An antibody Fv against a bacterial glutaredoxin domain-containing protein

Target, a bacterial glutaredoxin domain-containing protein: MTDGNTGTTVVYWRKMCGFCARLLGELEQAGVDVELRDIWEDPEAAALSARERGGRDGPTVVLPDGRAITNPPPDALIAHLTAGS

Starting Fv, numbered sequentially along each chain: VH: QVQLVESGGGVVRPGRSLRLSCAASGFTFSDHNMNWVRQAPGKGLEWVAYIRPSGSSKYYRDSVKGRFTISRDDSKNTLYLQMNSLRTEDTAVYYCAREPPIKRVIVSVAYGMDVWGLGTTVTVSS VL: DIVMTQSPLSLSVTPGEPASISCRSSQSLLDSDGYMILDWYLQKPGHSPQLLIYLISKRFSGVPDRFSGSGSGTEYTLKISRVEAEDVGVYYCMQSTQVPYTFGQGTKLEIK

Backbone model:
Amino acid sequence: MTDGNTGTTVVYWRKMCGFCARLLGELEQAGVDVELRDIWEDPEAAALSARERGGRDGPTVVLPDGRAITNPPPDALIAHLTAGS
Amino acid sequence: QVQLVESGGGVVRPGRSLRLSCAASGFTFSDHNMNWVRQAPGKGLEWVAYIRPSGSSKYYRDSVKGRFTISRDDSKNTLYLQMNSLRTEDTAVYYCAREPPIKRVIVSVAYGMDVWGLGTTVTVSS
Amino acid sequence: DIVMTQSPLSLSVTPGEPASISCRSSQSLLDSDGYMILDWYLQKPGHSPQLLIYLISKRFSGVPDRFSGSGSGTEYTLKISRVEAEDVGVYYCMQSTQVPYTFGQGTKLEIK
């Protein structure tokens, strides 16, 4: 019963990032709720994103189950997050 | 009520300085990127400068680099533009404008300058 | 710098008729699947600018659905399906994909 929080999808992003803008725009269109963490303003978010990206570009998405995905295709991510709803 | 109000404009000679202020109210100022945008008489909009919530990152259009300094005081909910070595081509109405908040919670609108101030007029003339 | 070029620069429209404003960027900033971060603003006479459309096609809160945005690559369009008297003013596109942020020259919309 540690962490009674239900898993939340977290998106690590920055302004001036076309991949980030596409993902956020598509999530909004689909009505999918996510938690946003700005890597330019939050040092912990920046460190996590840098570790997970490994030099790749785009947003980092941490799924409710803890898996991290770098720059997922928006349609694939949305399909995954809305499965079983 | 969300509001931005600029002040500090005036008429000055070339080479002089002015400091513009933008007082913010009705929202958590420290959560927002802030911009200065200007408009010369009868002309279009021109972006001037941008500052992140932390104040650590500042960006300027080339024509004002080295002369203008954007800053913020989050304890006073105030954005600033220090304008040094003013030139006649700096004559404009200056607007402050906010971007949507950057938060650890879900935000559906993350782009655009969604709130603009009323503008303050700067006239640089001999 | 990315130059944003609007056309037409002036537009005179009979009320109830459609209007279309284009905005062309001097270069595409998209990686293969990214968006240009492109907004539209309206400056009504005597007023500060106001956000209409963000992220190419998304209407800002309170903006009537007669306004729509579209585009990709270097070409973007704002459409008004039926122009009303309150729509008069100057329309600007702006890119914020990279600094410096750049506006188009503006398109003045008037009622015929």
């Amino acid at each position: 019963m540690t962490d009674g929080n239900t898993g939340t999808t977290v998106v690590y992003w920055r302004k001036m990032c076309g991949f980030c803008a596409r993902l956020l725009g598509e999530l909004e269109q689909a009505g999918v709720d996510v938690e946003l963490r700005d890597i330019w303003e939050d040092p912990e978010a920046a460190a996590l994103s840098a570790r997970e990206r490994g030099g790749r570009d785009g947003p980092t998405v941490v799924l409710p189950d803890g898996r991290a995905i770098t720059n997922p295709p928006p349609d694939a991510l949305i399909a995954h997050l809305t499965a079983g709803s | 009520q969300v509001q931005l109000v600029e002040s500090g404009g005036g008429v000055v000679r070339p080479g002089r300085s002015l400091r513009l202020s933008c007082a913010a109210s009705g929202f958590t100022f420290s959560d927002h990127n802030m911009n200065w945008v200007r408009q010369a008489p009868g002309k279009g909009l021109e972006w001037v400068a941008y500052i992140r919530p932390s104040g650590s990152s500042k960006y300027y259009r080339d024509s004002v680099k080295g002369r203008f300094t954007i800053s913020r005081d989050d304890s006073k909910n105030t954005l600033y533009l220090q304008m040094n070595s003013l030139r006649t081509e700096d004559t404009a109405v200056y607007y402050c404008a906010r971007e949507p908040p950057i938060k650890r919670v879900i935000v559906s609108v993350a782009y655009g300058m969604d709130v603009w101030g009323l503008g303050t007029t700067v006239t640089v003339s001999s | 710098d990315i130059v944003m070029t609007q056309s037409p620069l002036s537009l005179s429209v009979t009320p109830g008729e459609p209007a279309s404003i284009s905005c062309r960027s001097s270069q595409s900033l998209l990686d293969s699947d990214g968006y240009m971060i492109l907004d539209w603003y309206l400056q009504k006479p005597g007023h500060s600018p106001q956000l209409l459309i963000y992220l190419i096609s998304k209407r800002f809160s309170g903006v009537p659905d007669r306004f729509s945005g579209s585009g990709s690559g270097t070409e973007y369009t704002l459409k008004i399906s039926r122009v009303e008297a309150e729509d008069v003013g100057v329309y600007y596109c702006m890119q914020s994909t990279q600094v410096p942020y750049t506006f188009g020259q503006g398109t003045k919309l008037e009622i015929k």

All structures and binding outcomes here are computed, not measured.

Trial 1. Q: What does heavy-chain Pro53→Arg do in CDR-H2? A: Predicted binding is improved, and this becomes the running best. Proline only grazes target Glu41, whereas arginine rests against it. Heavy-chain Tyr59 also meets target Met16, and heavy-chain Arg104 pairs backbones with target Leu36. Light-chain Tyr35 trades contact with target Ala21 for a hydrogen bond to target Arg22. Replacing the rigid proline may let the interface settle differently.

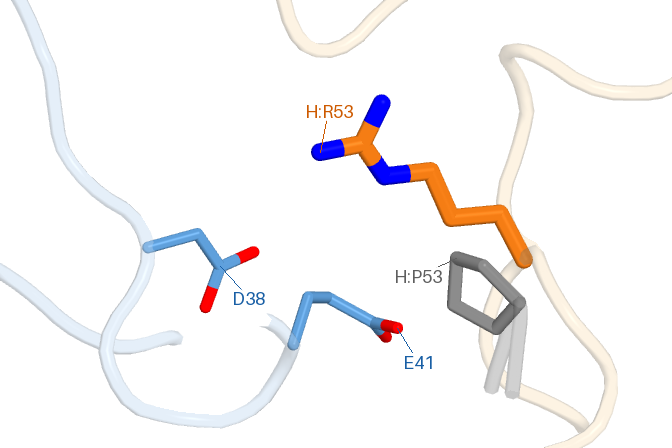
Heavy-chain Pro53→Arg, with the old side chain gray, the new one orange, and target Asp38 and Glu41 blue. Only one of the repeated predictions is pictured each time, with dashes for its possible hydrogen bonds; the description keeps to bonds found in a majority of the models.

Trial 2. Q: How does light-chain Leu30→His, in CDR-L1, fare? A: Predicted binding is essentially unchanged, so leucine stays. Neither side chain holds a lasting contact with the target, which probably explains the indifference.

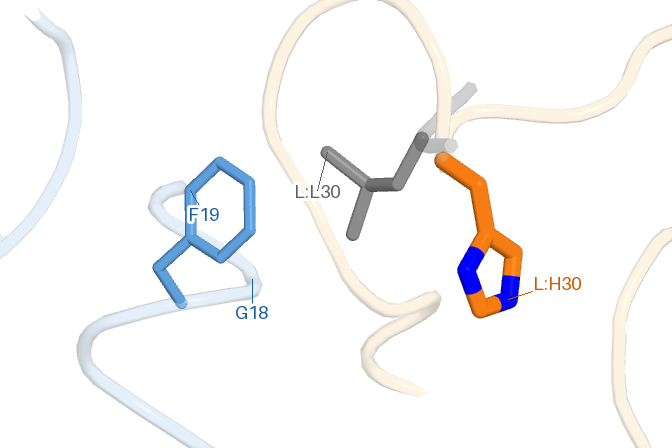
Light-chain Leu30→His with target Gly18 and Phe19.

Trial 3. Q: What follows from heavy-chain Asn33→Leu in CDR-H1 with light-chain Tyr35→Arg in CDR-L1? A: Computed binding goes down sharply, and both changes are dropped. In the running best, the asparagine brushes target Lys15, while the tyrosine lies against target Arg22 and hydrogen-bonds to it. The variant cannot be placed reliably on the target. A greasy leucine near lysine, or one arginine facing another, could be unfavorable, but neither change is isolated.

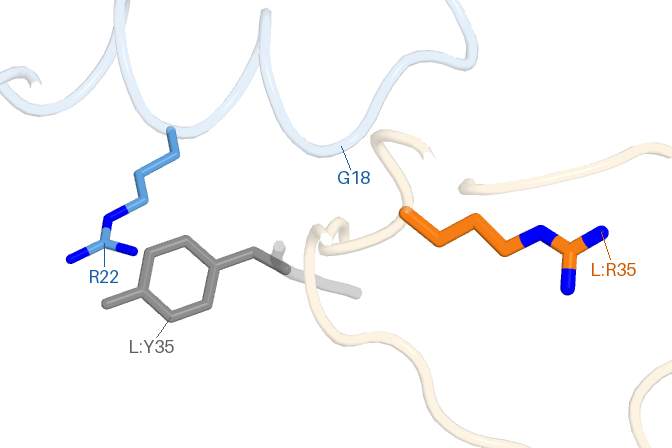
Light-chain Tyr35→Arg, overlaid on the earlier pose, with target Gly18 and Arg22.

Trial 4. Q: Where does the light-chain pair Lys58→Asn (CDR-L2) and Thr97→Ser (CDR-L3) rank? A: It ranks lower and is set aside. Asparagine keeps a hydrogen bond to target Gln29 and packs there, but loses lysine's packing and backbone hydrogen bond at target Gly25. Serine gives up threonine's faint touch on target Gly18. Shorter reach at either position may be responsible.

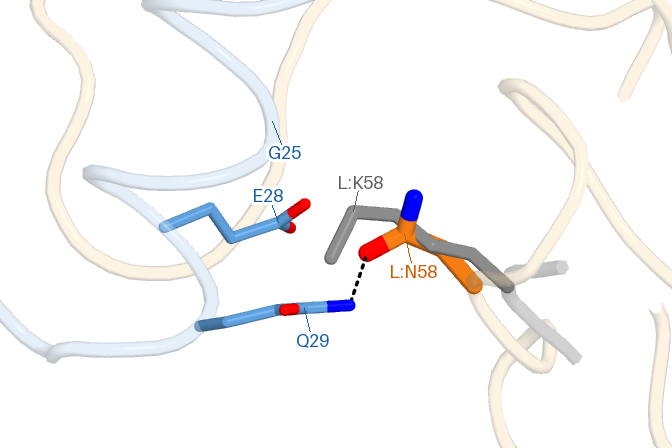
Light-chain Lys58→Asn with target Gly25, Glu28 and Gln29.

Trial 5. Q: What happens with heavy-chain Glu99→Ile in CDR-H3 plus light-chain Tyr35→Gln? A: The variant underperforms badly in silico and is not kept. Isoleucine cannot reproduce glutamate's salt bridge to target Lys15, and glutamine lacks the ring that lies against target Arg22. With no trustworthy pose and two simultaneous changes, this trial cannot assign the loss.

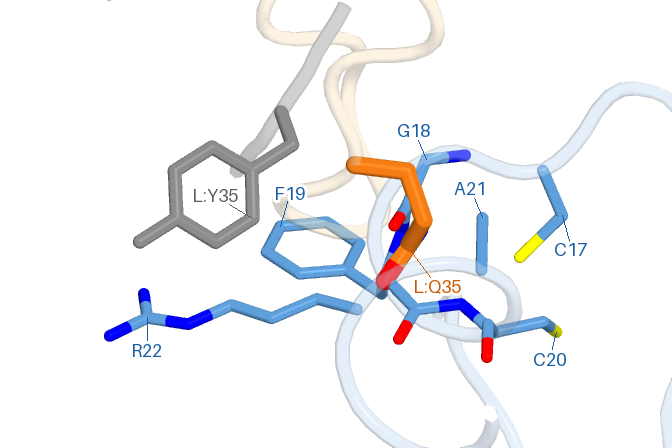
Light-chain Tyr35→Gln, overlaid on the earlier pose, with target Cys17 through Arg22.

Trial 6. Q: What is the effect of heavy-chain Tyr59→Val in CDR-H2? A: Predicted binding is reduced, so tyrosine remains. Its ring lies against target Met16, while valine makes no stable target contact. Aromatic rings suit methionine's flexible, sulfur-containing side chain, and valine is probably too short to reach it.

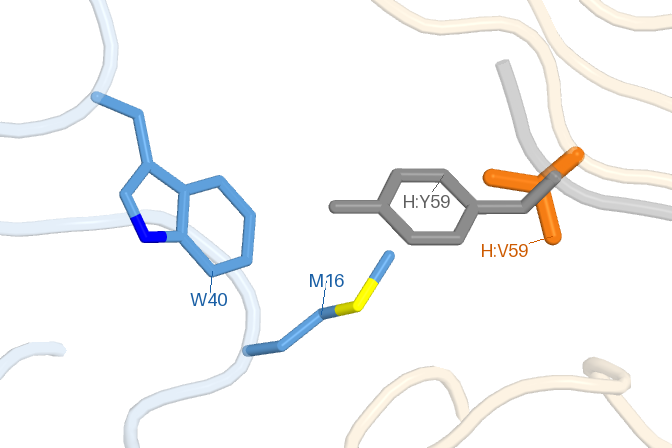
Heavy-chain Tyr59→Val with target Met16 and Trp40.

Trial 7. Q: How does reversing a charge, with heavy-chain Arg53→Glu, play out? A: Computed binding goes up, giving a new running best. Arginine's contact with target Glu41 disappears, and glutamate finds no steady partner. However, heavy-chain Arg52 trades its contacts with target Trp40 for a salt bridge to target Asp38. Light-chain Lys58 bridges to target Glu26 while losing its hydrogen bond to target Gly25. Since both charges rank above proline, position 53 may act indirectly, through loop shape and its neighbor's placement.

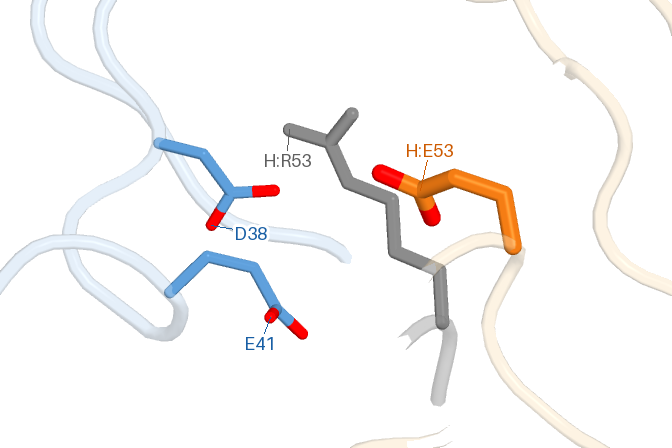
Heavy-chain Arg53→Glu with target Asp38 and Glu41.

Trial 8. Q: What do heavy-chain Asn33→Asp and heavy-chain Ser57→Arg do together? A: The variant is expected to be a stronger binder and becomes the running best. Aspartate turns a glancing contact with target Lys15 into a salt bridge. In CDR-H2, arginine reaches target Trp40 where serine has no regular partner, and heavy-chain Arg52 returns to that ring. Charge pairing and arginine against an aromatic ring are both plausible gains, though their shares cannot be separated.

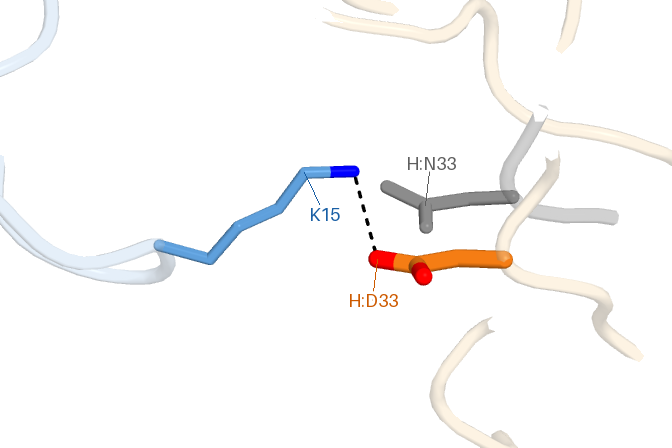
Heavy-chain Asn33→Asp with target Lys15.

Trial 9. Q: How does heavy-chain Arg104→Asn (CDR-H3) with light-chain Tyr101→Pro (CDR-L3) compare? A: It ranks lower, and neither change is kept. Asparagine preserves the backbone hydrogen bond to target Leu36, but proline loses most of tyrosine's contact with target Met16. Light-chain Asp33 also loses its backbone bonds to target Gly18 and Phe19. These losses could explain the result without establishing which change causes it.

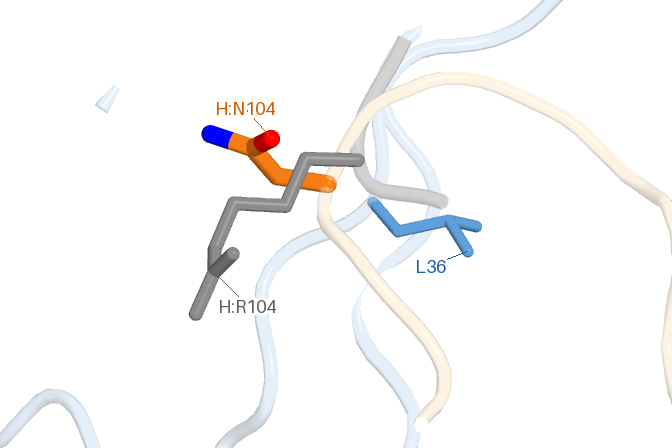
Heavy-chain Arg104→Asn with target Leu36.

Trial 10. Q: What comes of heavy-chain Tyr50→Trp in CDR-H2? A: It ranks about level with the running best, which stands. Both rings lie against target Met16, and tryptophan also reaches target Trp40. Either aromatic seems adequate, and the added contact brings no evident benefit.

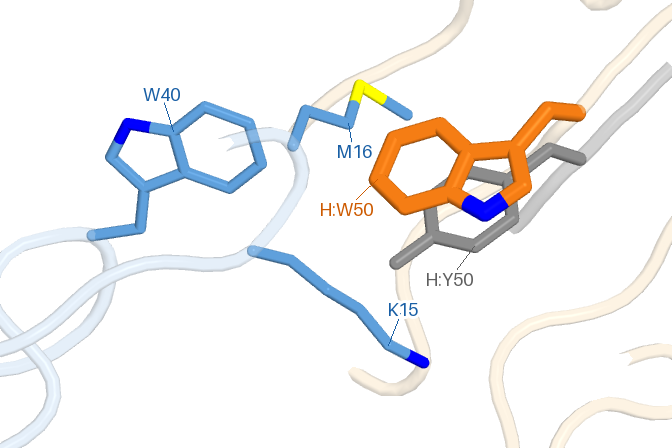
Heavy-chain Tyr50→Trp with target Lys15, Met16 and Trp40.

Trial 11. Q: What about heavy-chain Arg57→Phe? A: This is expected to be a weaker binder, so arginine stays. Both side chains contact target Trp40, but heavy-chain Glu53 now sits near the like-charged target Glu41, and light-chain Asp33 loses its backbone bond to target Gly18. Arginine's positive charge may offset this acidic neighborhood in a way phenylalanine cannot.

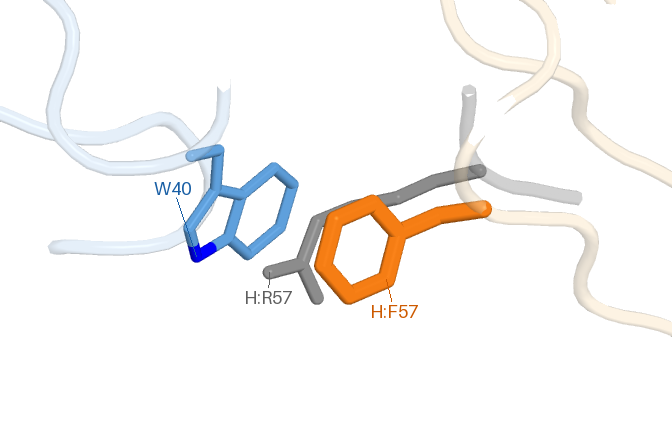
Heavy-chain Arg57→Phe with target Trp40.

Trial 12. Q: How does the design respond to heavy-chain Val107→Arg in CDR-H3? A: Computed binding holds roughly steady, and valine is retained. Valine skims target Glu28 and Asp33, whereas arginine lies along target Gly31, Val32 and Asp33, forming a salt bridge with the last. The cost of ordering and desolvating arginine may cancel that gain, as may the lost bond between light-chain Asp33 and target Gly18.

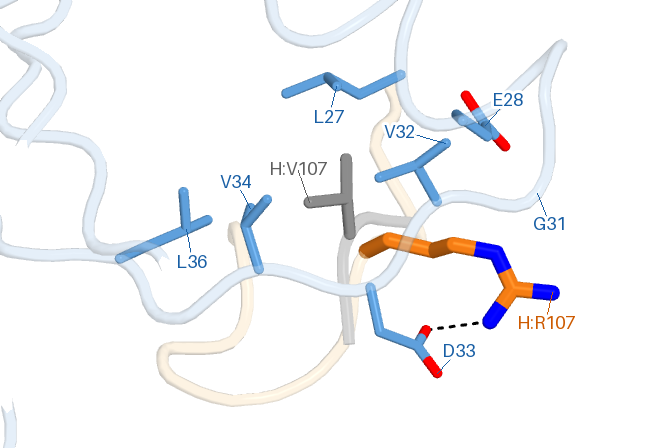
Heavy-chain Val107→Arg with target residues including Glu28, Gly31, Val32 and Asp33.

Trial 13. Q: What results from combining Ser54→Gly and Tyr59→Val in heavy-chain CDR-H2? A: The pair underperforms in silico and is dropped. Glycine loses serine's hydrogen bond to target Glu41, and valine again loses target Met16. New CDR-H3 contacts with target Leu27, Glu28 and Asp33 apparently do not compensate. Trial 6 suggests valine could suffice for the decline, leaving glycine's effect uncertain.

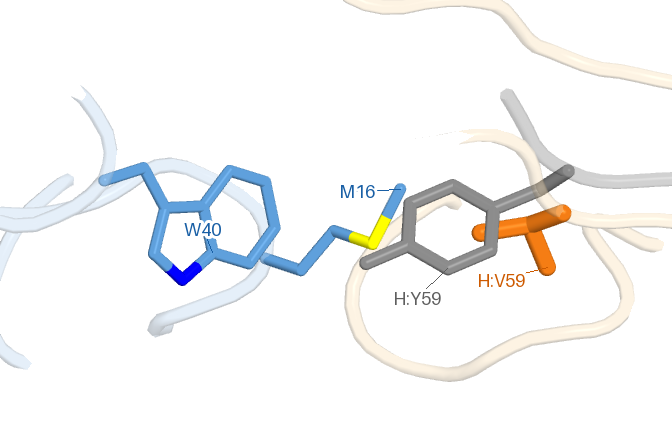
Heavy-chain Tyr59→Val with target Met16 and Trp40.

Trial 14. Q: What does light-chain Tyr35→Gln do alone? A: Predicted binding is about unchanged, and the running best keeps tyrosine. Glutamine also rests against target Arg22, so the ring appears dispensable. This points toward heavy-chain Glu99→Ile as the main problem in trial 5, although the surrounding sequence now differs.

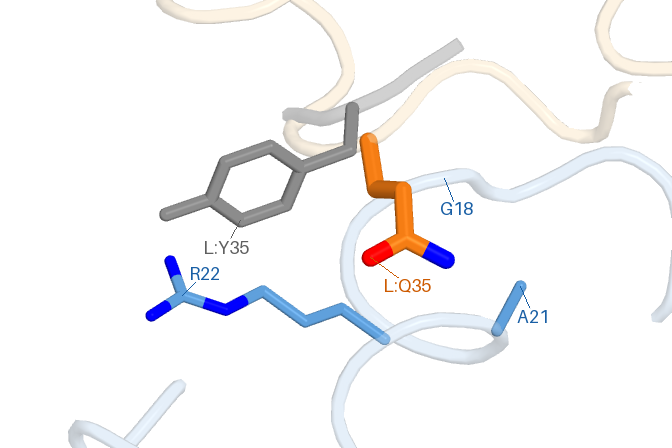
Light-chain Tyr35→Gln with target Gly18, Ala21 and Arg22.

Trial 15. Q: Where does heavy-chain Ile102→Tyr, in CDR-H3, rank? A: It ranks about the same and is not adopted. Isoleucine contacts target Trp13, while tyrosine extends to target Leu36 and Asp38 as well. The contacts do not explain why the wider coverage earns nothing.

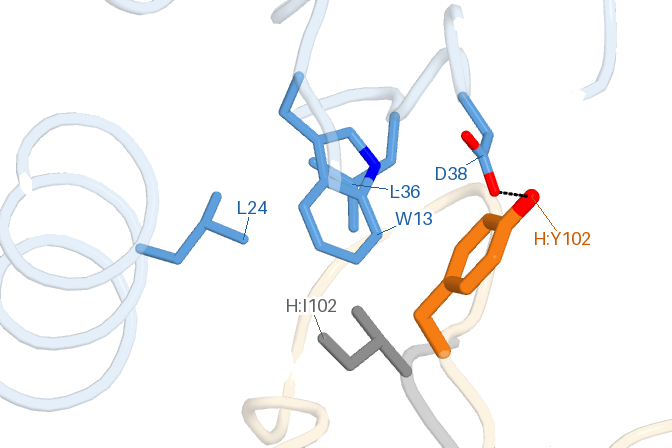
Heavy-chain Ile102→Tyr with target Trp13, Leu24, Leu36 and Asp38.

The best design overall comes from trial 8: VH: QVQLVESGGGVVRPGRSLRLSCAASGFTFSDHDMNWVRQAPGKGLEWVAYIRESGSRKYYRDSVKGRFTISRDDSKNTLYLQMNSLRTEDTAVYYCAREPPIKRVIVSVAYGMDVWGLGTTVTVSS VL: DIVMTQSPLSLSVTPGEPASISCRSSQSLLDSDGYMILDWYLQKPGHSPQLLIYLISKRFSGVPDRFSGSGSGTEYTLKISRVEAEDVGVYYCMQSTQVPYTFGQGTKLEIK

It carries heavy-chain Asn33→Asp, Pro53→Glu and Ser57→Arg. It ranks far higher than the start, and its interface is predicted with moderate confidence.

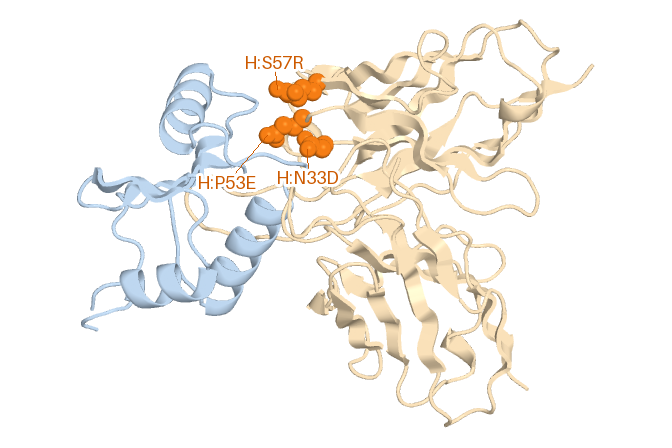
The final complex, with the target pale blue, the binder pale orange and side chains that differ from the start as orange spheres.

Against this target, the predictions favor acidic side chains at heavy-chain 33 and 99 to pair with target Lys15. They favor aromatic and hydrophobic cover for target Met16, supplied by heavy-chain Tyr50 (or Trp) and Tyr59 with light-chain Val99 and Tyr101. Around target Asp38, Trp40 and Glu41, the preferred design offers heavy-chain Arg52 and Arg57, hydrogen bonds from heavy-chain Ser54 and Ser56, and glutamate at heavy-chain 53. It also keeps the long light-chain Lys58 against target Gly25 and Gln29, along with backbone bonds from heavy-chain 104 to target Leu36 and from light-chain 33 to target Gly18 and Phe19.

The predictions disfavor proline at heavy-chain 53, phenylalanine at 57 and valine at 59. Less certainly, because the evidence comes from paired changes, they disfavor greasy replacements for the partners of target Lys15. Larger side chains at heavy-chain 50, 102 and 107 add contacts without improving predicted binding.